# Tuning a minibinder against a DUF4399 domain-containing protein

The target, a DUF4399 domain-containing protein from Pseudomonadota: MKTLIRHALSASLFTSLGLAAAAFAQDATVTISSPADGAKLAATAPIEIVFDVAPGPRGDHTHLYVDGNEAAVLRQLKGSHKLEPLASGTHELCIKVVNKNHTPIGVDKCVKVDVQ

The starting 72-residue minibinder: NLEGLSPGERNRIFEIKQRIIAIGFRIINRRKAIYERAKAAGLLSEREARRIARFLDELEQQLYGFIKFLLP

Predicted structure:
């Protein structure tokens, strides 16, 4: 009877430490407020991507990707960027958090747009 | 330095700098696409592929430095 109680207490302490570690691991965020995911956009207009980034302790700035191709370096964490008009069809716009050496840290946000 | 310029003039200069940077990425992306097609078609030896990949990485690192100079 006494041995089972000691094992239960050890498991509870281990779980609490795990939650604290997970909280520190989630330190960067990317928000894209425009365009909305699934937005339909005119083919003749520049696309303005509006963003708000918390780079965390591992991040420094972001890079913008269009269809997997690097299109801009975004040194401002909060603001907007104007892209040249895109060809008709579906495009994926991603903002990726990078460190000071321009290496992705594994945090990004993507939206898909339909250019008409 | 930009201290003597109106907000409208500063925004116009910022947009010009962004257009110059966009040209830099278009050039690098076009060269990467040509390299990837040539590699996929078996037109490059292992040594050629490594040297071209290193050259493209060095160009990209130079562009990052240039962006930091234009947009500090």
């Amino acid at each position: 009877m006494k041995t089972l109680i000691r094992h239960a207490l050890s498991a509870s302490l281990f779980t609490s430490l795990g939650l604290a570690a997970a909280a520190f691991a989630q330190d960067a965020t990317v928000t894209i407020s425009s365009p909305a995911d699934g937005a339909k956009l005119a083919a003749t207009a520049p696309i303005e991507i509006v963003f708000d980034v918390a780079p965390g302790p591992r991040g420094d700035h972001t890079h913008l990707y269009v269809d997997g191709n690097e299109a801009a370096v975004l040194r401002q964490l909060k603001g907007s960027h104007k892209l040249e008009p895109l060809a008709s069809g579906t495009h994926e716009l991603c903002i990726k958090v990078v460190n000071k050496n321009h290496t992705p840290i594994g945090v990004d946000k993507c939206v898909k747009v339909d250019v008409q | 330095n930009l201290e003597g310029l109106s907000p409208g003039e500063r925004n116009r200069i910022f947009e010009i700098k962004q257009r110059i940077i966009a040209i830099g990425f278009r050039i690098i992306n076009r060269r990467k696409a040509i390299y990837e097609r040539a590699k996929a078609a078996g037109l490059l030896s292992e040594r050629e592929a490594r040297r071209i990949a290193r050259f493209l990485d060095e160009l990209e690192q130079q562009l990052y430095g240039f962006i930091k100079f234009l947009l500090p």

Every structure described here, and every gain, loss or tie in binding, was predicted by computer rather than measured.

## p.Arg19Gln and p.Tyr64Gln

The first variant changed two binder residues. Arg19, on helix 1, had grazed target Glu84. Tyr64, on helix 2, had rested against target His63, Glu70, Val73 and His102, and hydrogen-bonded to Glu70.

Together, the mutations made predicted binding far worse, and no reliable bound pose emerged. Losing the well-connected tyrosine ring seemed the likelier cause, but the two effects could not be separated.

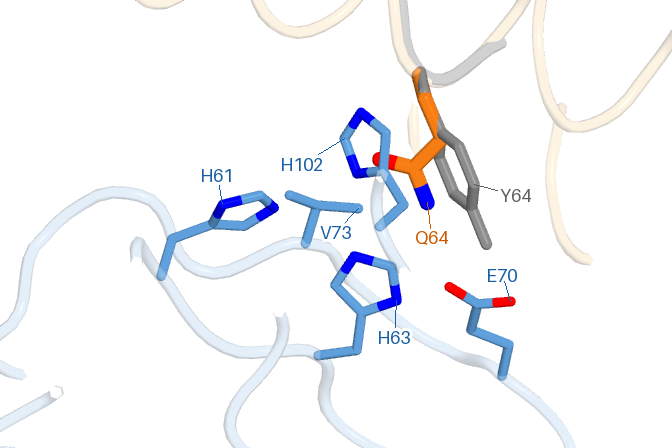
p.Tyr64Gln laid onto the earlier pose, with the old side chain gray, the new one orange, and target residues, including His63, Glu70, Val73 and His102, blue. Here and below, any dashes link polar atoms that lie close in one sampled model; some don't hold up in repeat predictions, and the text doesn't count them.

## p.Glu60Gln

On helix 2 of the starting binder, Glu60 held its negative charge close to that of target Glu70.

By the model's reckoning, p.Glu60Gln gave a stronger binder, which became the running best. Gln60 hydrogen-bonded to Glu70, and binder Arg26 gained a salt bridge to target Glu84. A neutral amide of similar size probably turned repulsion into attraction.

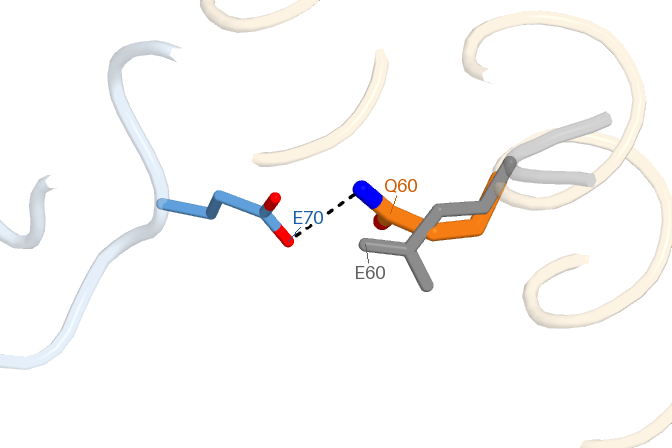
p.Glu60Gln beside target Glu70.

## p.Phe25Ile

Binder Phe25, on helix 1, lay across the target's strand residues Glu70, Ala71 and Ala72.

With p.Phe25Ile, computed binding came out far weaker than for the running best. The binder could not be placed with confidence. Isoleucine is hydrophobic too, but its smaller, branched shape probably could not cover the strand as a flat ring did.

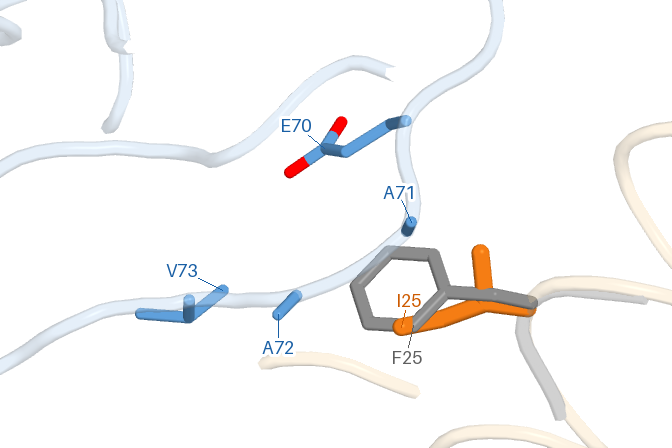
p.Phe25Ile laid onto the earlier pose, beside target Glu70 through Val73.

## p.Leu71Pro

Leu71, in a loop at the binder's end, only brushed target Arg75.

I'd call p.Leu71Pro a heavy loser for predicted binding. No dependable pose remained, which so slight a contact did not explain. Proline restricts the backbone and lacks an amide hydrogen, so it may have distorted the tail.

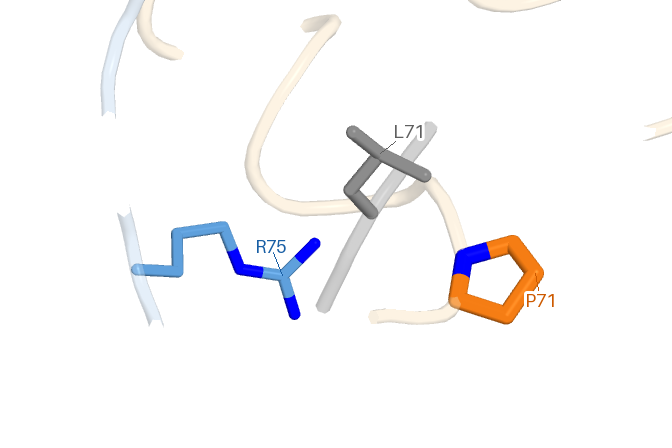
p.Leu71Pro near target Arg75.

## p.Phe25Arg

This variant put arginine in place of the binder ring that covered target Glu70, Ala71 and Ala72.

The sequence containing p.Phe25Arg was predicted to bind far more loosely than the running best, with no convincing pose. Despite the nearby glutamate, a flexible, charged side chain probably suited the alanine surface poorly.

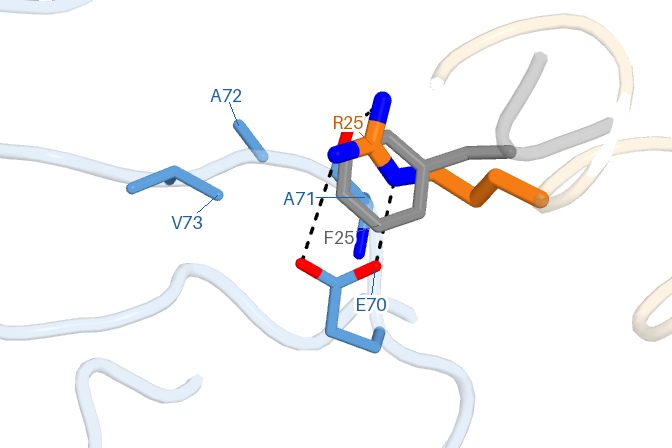
p.Phe25Arg beside target Glu70 through Val73.

## p.Phe25Asn

Next, the same phenylalanine, lying over target Glu70 through Ala72, became asparagine.

In the prediction, p.Phe25Asn made the design bind far worse than the running best. Its placement was again uncertain. A short, polar amide presumably offered too little surface to replace the ring.

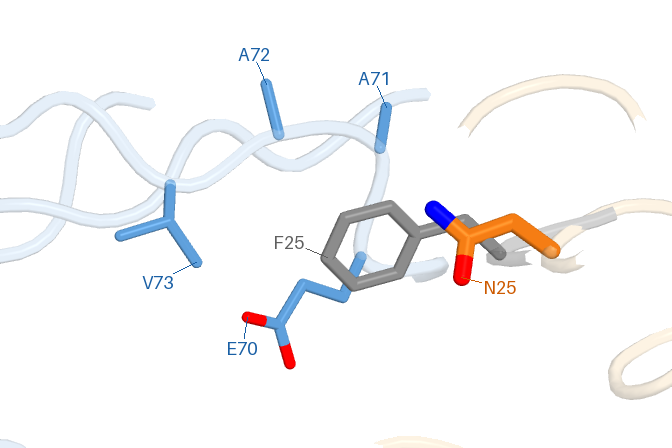
p.Phe25Asn laid onto the earlier pose, beside target Glu70 through Val73.

## p.Ile67Val

Binder Ile67, on helix 2, leaned against Val73 in the target's strand.

The model rated p.Ile67Val about as good a binder as the running best, so isoleucine stayed. Val67 still touched Val73, and a backbone hydrogen bond appeared between binder Leu71 and target Arg75. This hydrophobic contact apparently tolerated one carbon fewer.

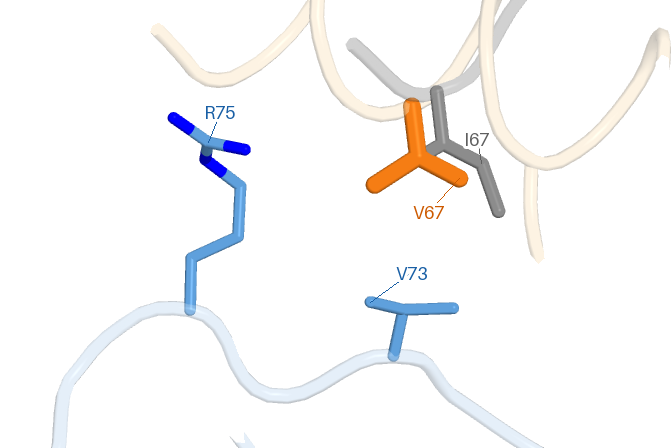
p.Ile67Val with target Val73 and Arg75.

## p.Tyr64Asn

Here binder Tyr64 changed alone. It had nestled among target His63, Glu70, Val73 and His102, with a hydrogen bond to Glu70.

With p.Tyr64Asn, modelled binding came out weaker than for the running best, and the pose shifted. Of those four partners, Asn64 kept only His102, hydrogen-bonding to its backbone. Binder Gln18, Ile67 and Leu71 gained contacts with target Val73, His102 and Arg75, respectively, while binder Arg26 lost its salt bridge. The new contacts apparently could not make up for the ring.

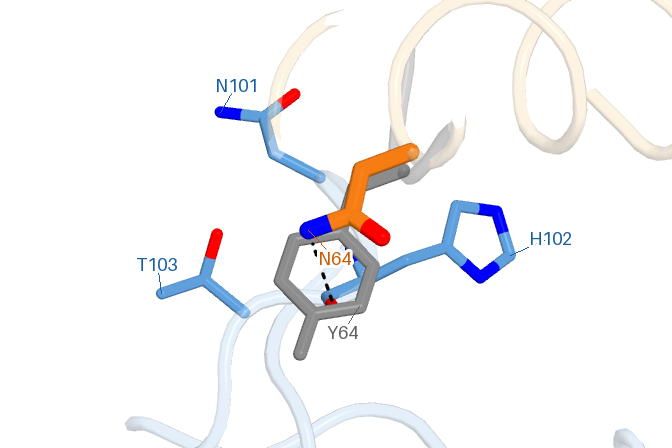
p.Tyr64Asn near target Asn101, His102 and Thr103, with the old binder laid onto the new pose.

## p.Lys68Asp

Binder Lys68, on helix 2, had no lasting target contact in the running best. In the starting design, it had sat near the target's Arg75, another positive charge.

I'd call p.Lys68Asp a winner for predicted binding, and it was carried forward with p.Glu60Gln. Asp68 engaged two target loop residues, forming a salt bridge with Arg75 while touching and hydrogen-bonding to His102. Binder Leu71 also gained a backbone hydrogen bond to Arg75. The better charge match probably outweighed two losses: binder Arg26's salt bridge and binder Tyr64's contact with target Val73.

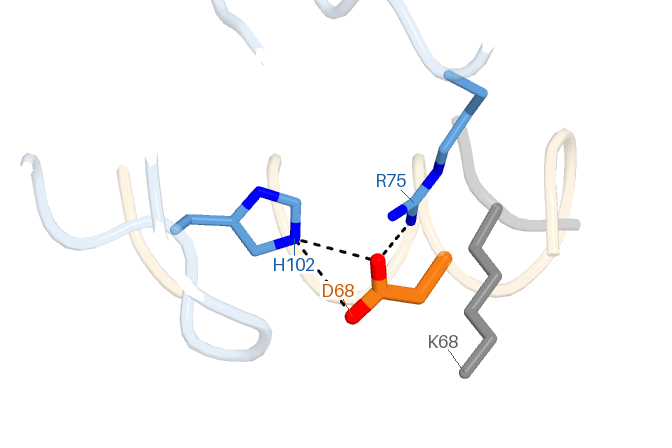
p.Lys68Asp with target Arg75 and His102.

## p.Gln18Phe

Binder Gln18, on helix 1, made only glancing contact with target Val73 and His81.

The sequence containing p.Gln18Phe bound far more loosely than the running best in the model. Phe18 did settle against His81, so the contacts left the drop unexplained.

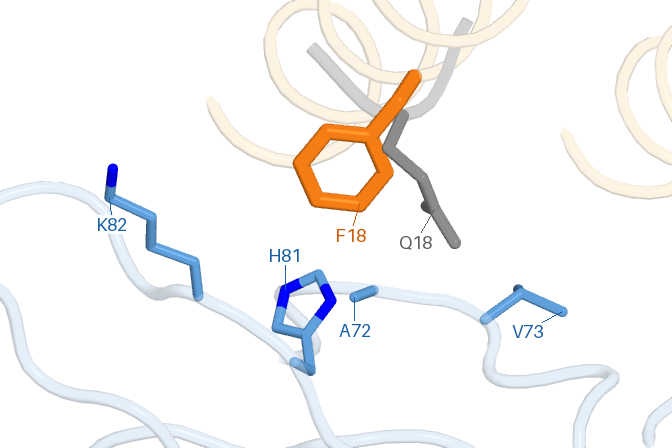
p.Gln18Phe among target Ala72, Val73, His81 and Lys82.

## p.Phe25Tyr and p.Tyr64Asn

Two binder rings changed together. Phe25 had covered target Glu70 through Val73, and Tyr64 had contacted target His63, Glu70 and His102.

The pair made predicted binding worse than that of the running best. Tyr25 kept all four strand contacts, but Asn64 touched only His102, and binder Gln60 lost its hydrogen bond to Glu70. Since p.Tyr64Asn had already hurt alone, it was the likelier cause. Tyrosine at position 25 may have been tolerated.

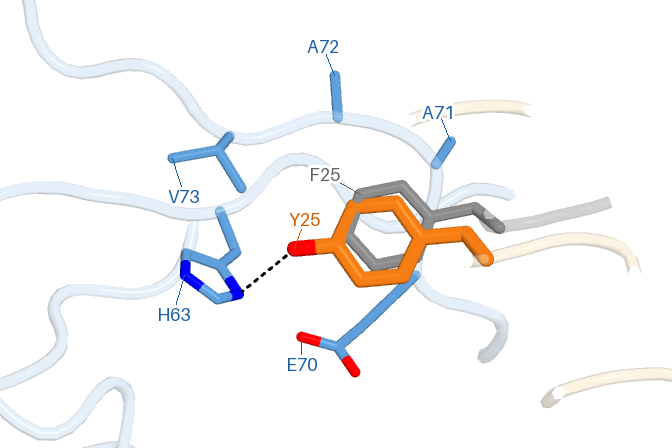
p.Phe25Tyr with target His63 and Glu70 through Val73.

## p.Asp68Leu

Binder Asp68 had formed a salt bridge with target Arg75 and a hydrogen bond with target His102.

With p.Asp68Leu, predicted binding came out far weaker than for the running best. Leu68 merely skimmed Arg75, and binder Leu71 lost its backbone hydrogen bond. Binder Glu15 gained a salt bridge to target Lys82, and binder Tyr64 regained target Val73. Leucine resembles aspartate in shape, so the missing charge and hydrogen bonding were the likely problem.

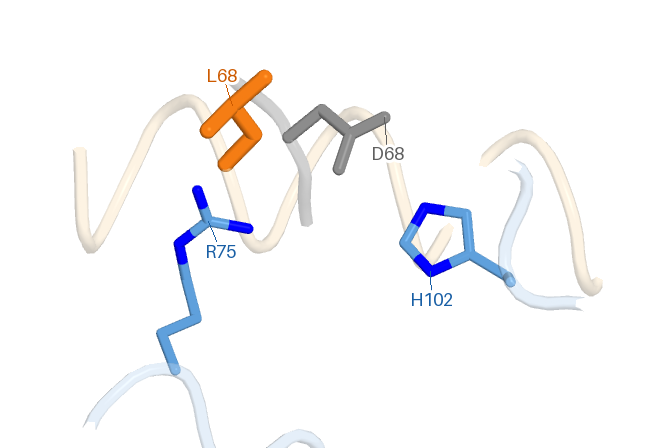
p.Asp68Leu with target Arg75 and His102.

## p.Asn11Gln and p.Ile28Leu

Neither Asn11 nor Ile28, both on the binder's helix 1, touched the target consistently.

By the model's reckoning, this variant was a stronger binder, and both mutations joined the running best. Neither new residue made a steady contact either, so the interface offered no explanation, and neither mutation could be credited alone.

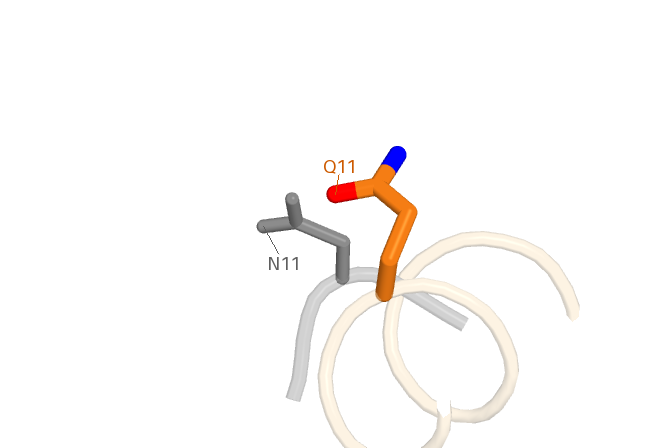
p.Asn11Gln, with no target residue close enough to draw.

## p.Gln18Asp

Binder Gln18, still lightly touching target Val73 and His81, became aspartate.

I'd call p.Gln18Asp a loser for computed binding against the new running best. Asp18 kept only a faint contact with His81. Both replacements here had fared worse, suggesting that glutamine's flexible, neutral, helix-friendly side chain mattered more than its contacts showed.

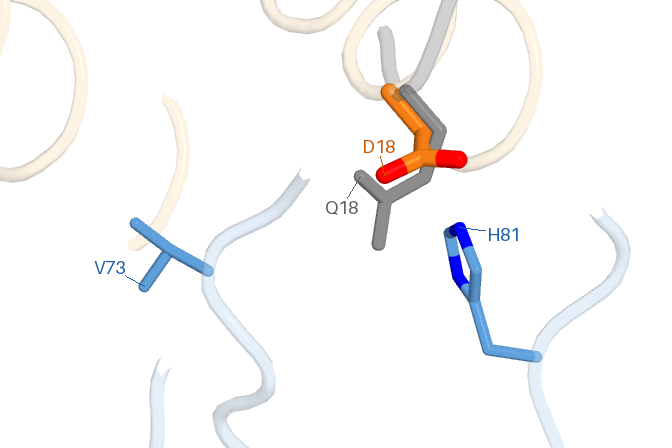
p.Gln18Asp near target Val73 and His81.

## p.Tyr64Gln and p.Asp68Leu

These binder positions sat one turn apart on helix 2. Tyr64 had engaged target His63, Glu70 and His102, while Asp68 had held target Arg75 and His102.

The sequence containing both mutations was predicted to bind far more loosely than the running best. It had no trustworthy pose, probably because two neighboring anchors disappeared at once.

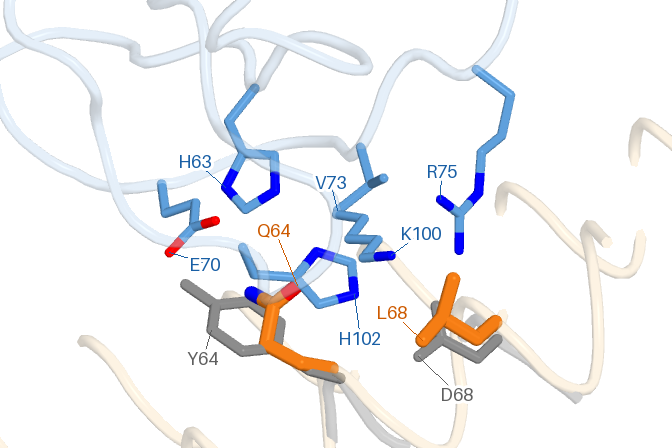
p.Tyr64Gln and p.Asp68Leu laid onto the earlier pose, near target His63, Glu70, Arg75 and His102.

## p.Gln60Ala and p.Tyr64His

Binder Gln60 and Tyr64 had both hydrogen-bonded to target Glu70, and the tyrosine ring had pressed against target His63, Glu70 and His102.

These mutations made modelled binding worse than that of the running best. His64 preserved the tyrosine's contacts, including its hydrogen bond, whereas Ala60 had no steady partner. The lost Gln60 bond was a plausible cause, though the smaller ring may also have contributed.

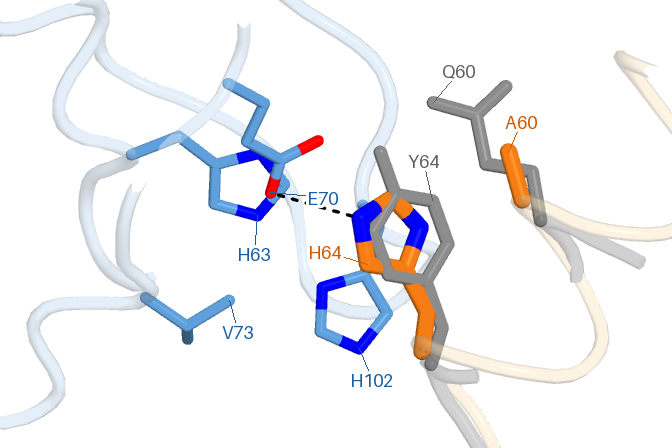
p.Gln60Ala and p.Tyr64His with target His63, Glu70, Val73 and His102.

## The final design: p.Asn11Gln, p.Ile28Leu, p.Glu60Gln and p.Lys68Asp

The best design overall carried these four mutations. It had a confidently modelled interface and was predicted to bind far better than the start.

Its sequence: NLEGLSPGERQRIFEIKQRIIAIGFRILNRRKAIYERAKAAGLLSEREARRIARFLDELQQQLYGFIDFLLP

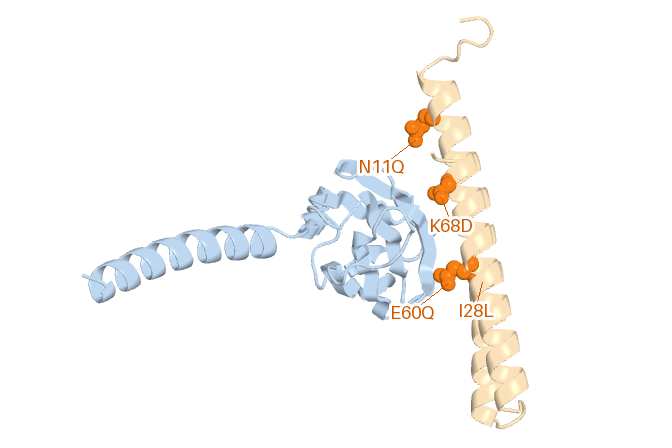
The final complex, with the target pale blue, the binder pale orange, and side chains that differ from the start as orange spheres.

## What this target wanted

The predictions favored two aromatic anchors: binder Phe25 across the target's strand from Glu70 to Val73, and binder Tyr64 against target His63, Glu70 and His102. In support, binder Asn29 touched target Asn69 and hydrogen-bonded to Glu70's backbone, while either isoleucine or valine at binder position 67 covered target Val73.

They also favored respecting the target's charges, with a neutral hydrogen-bonding glutamine at binder position 60 facing Glu70, and an acidic aspartate at 68 facing Arg75 and His102. Among the binder substitutions tried, they argued against nonaromatic residues at 25 or 64, leucine at 68, proline at 71, and phenylalanine or aspartate at 18.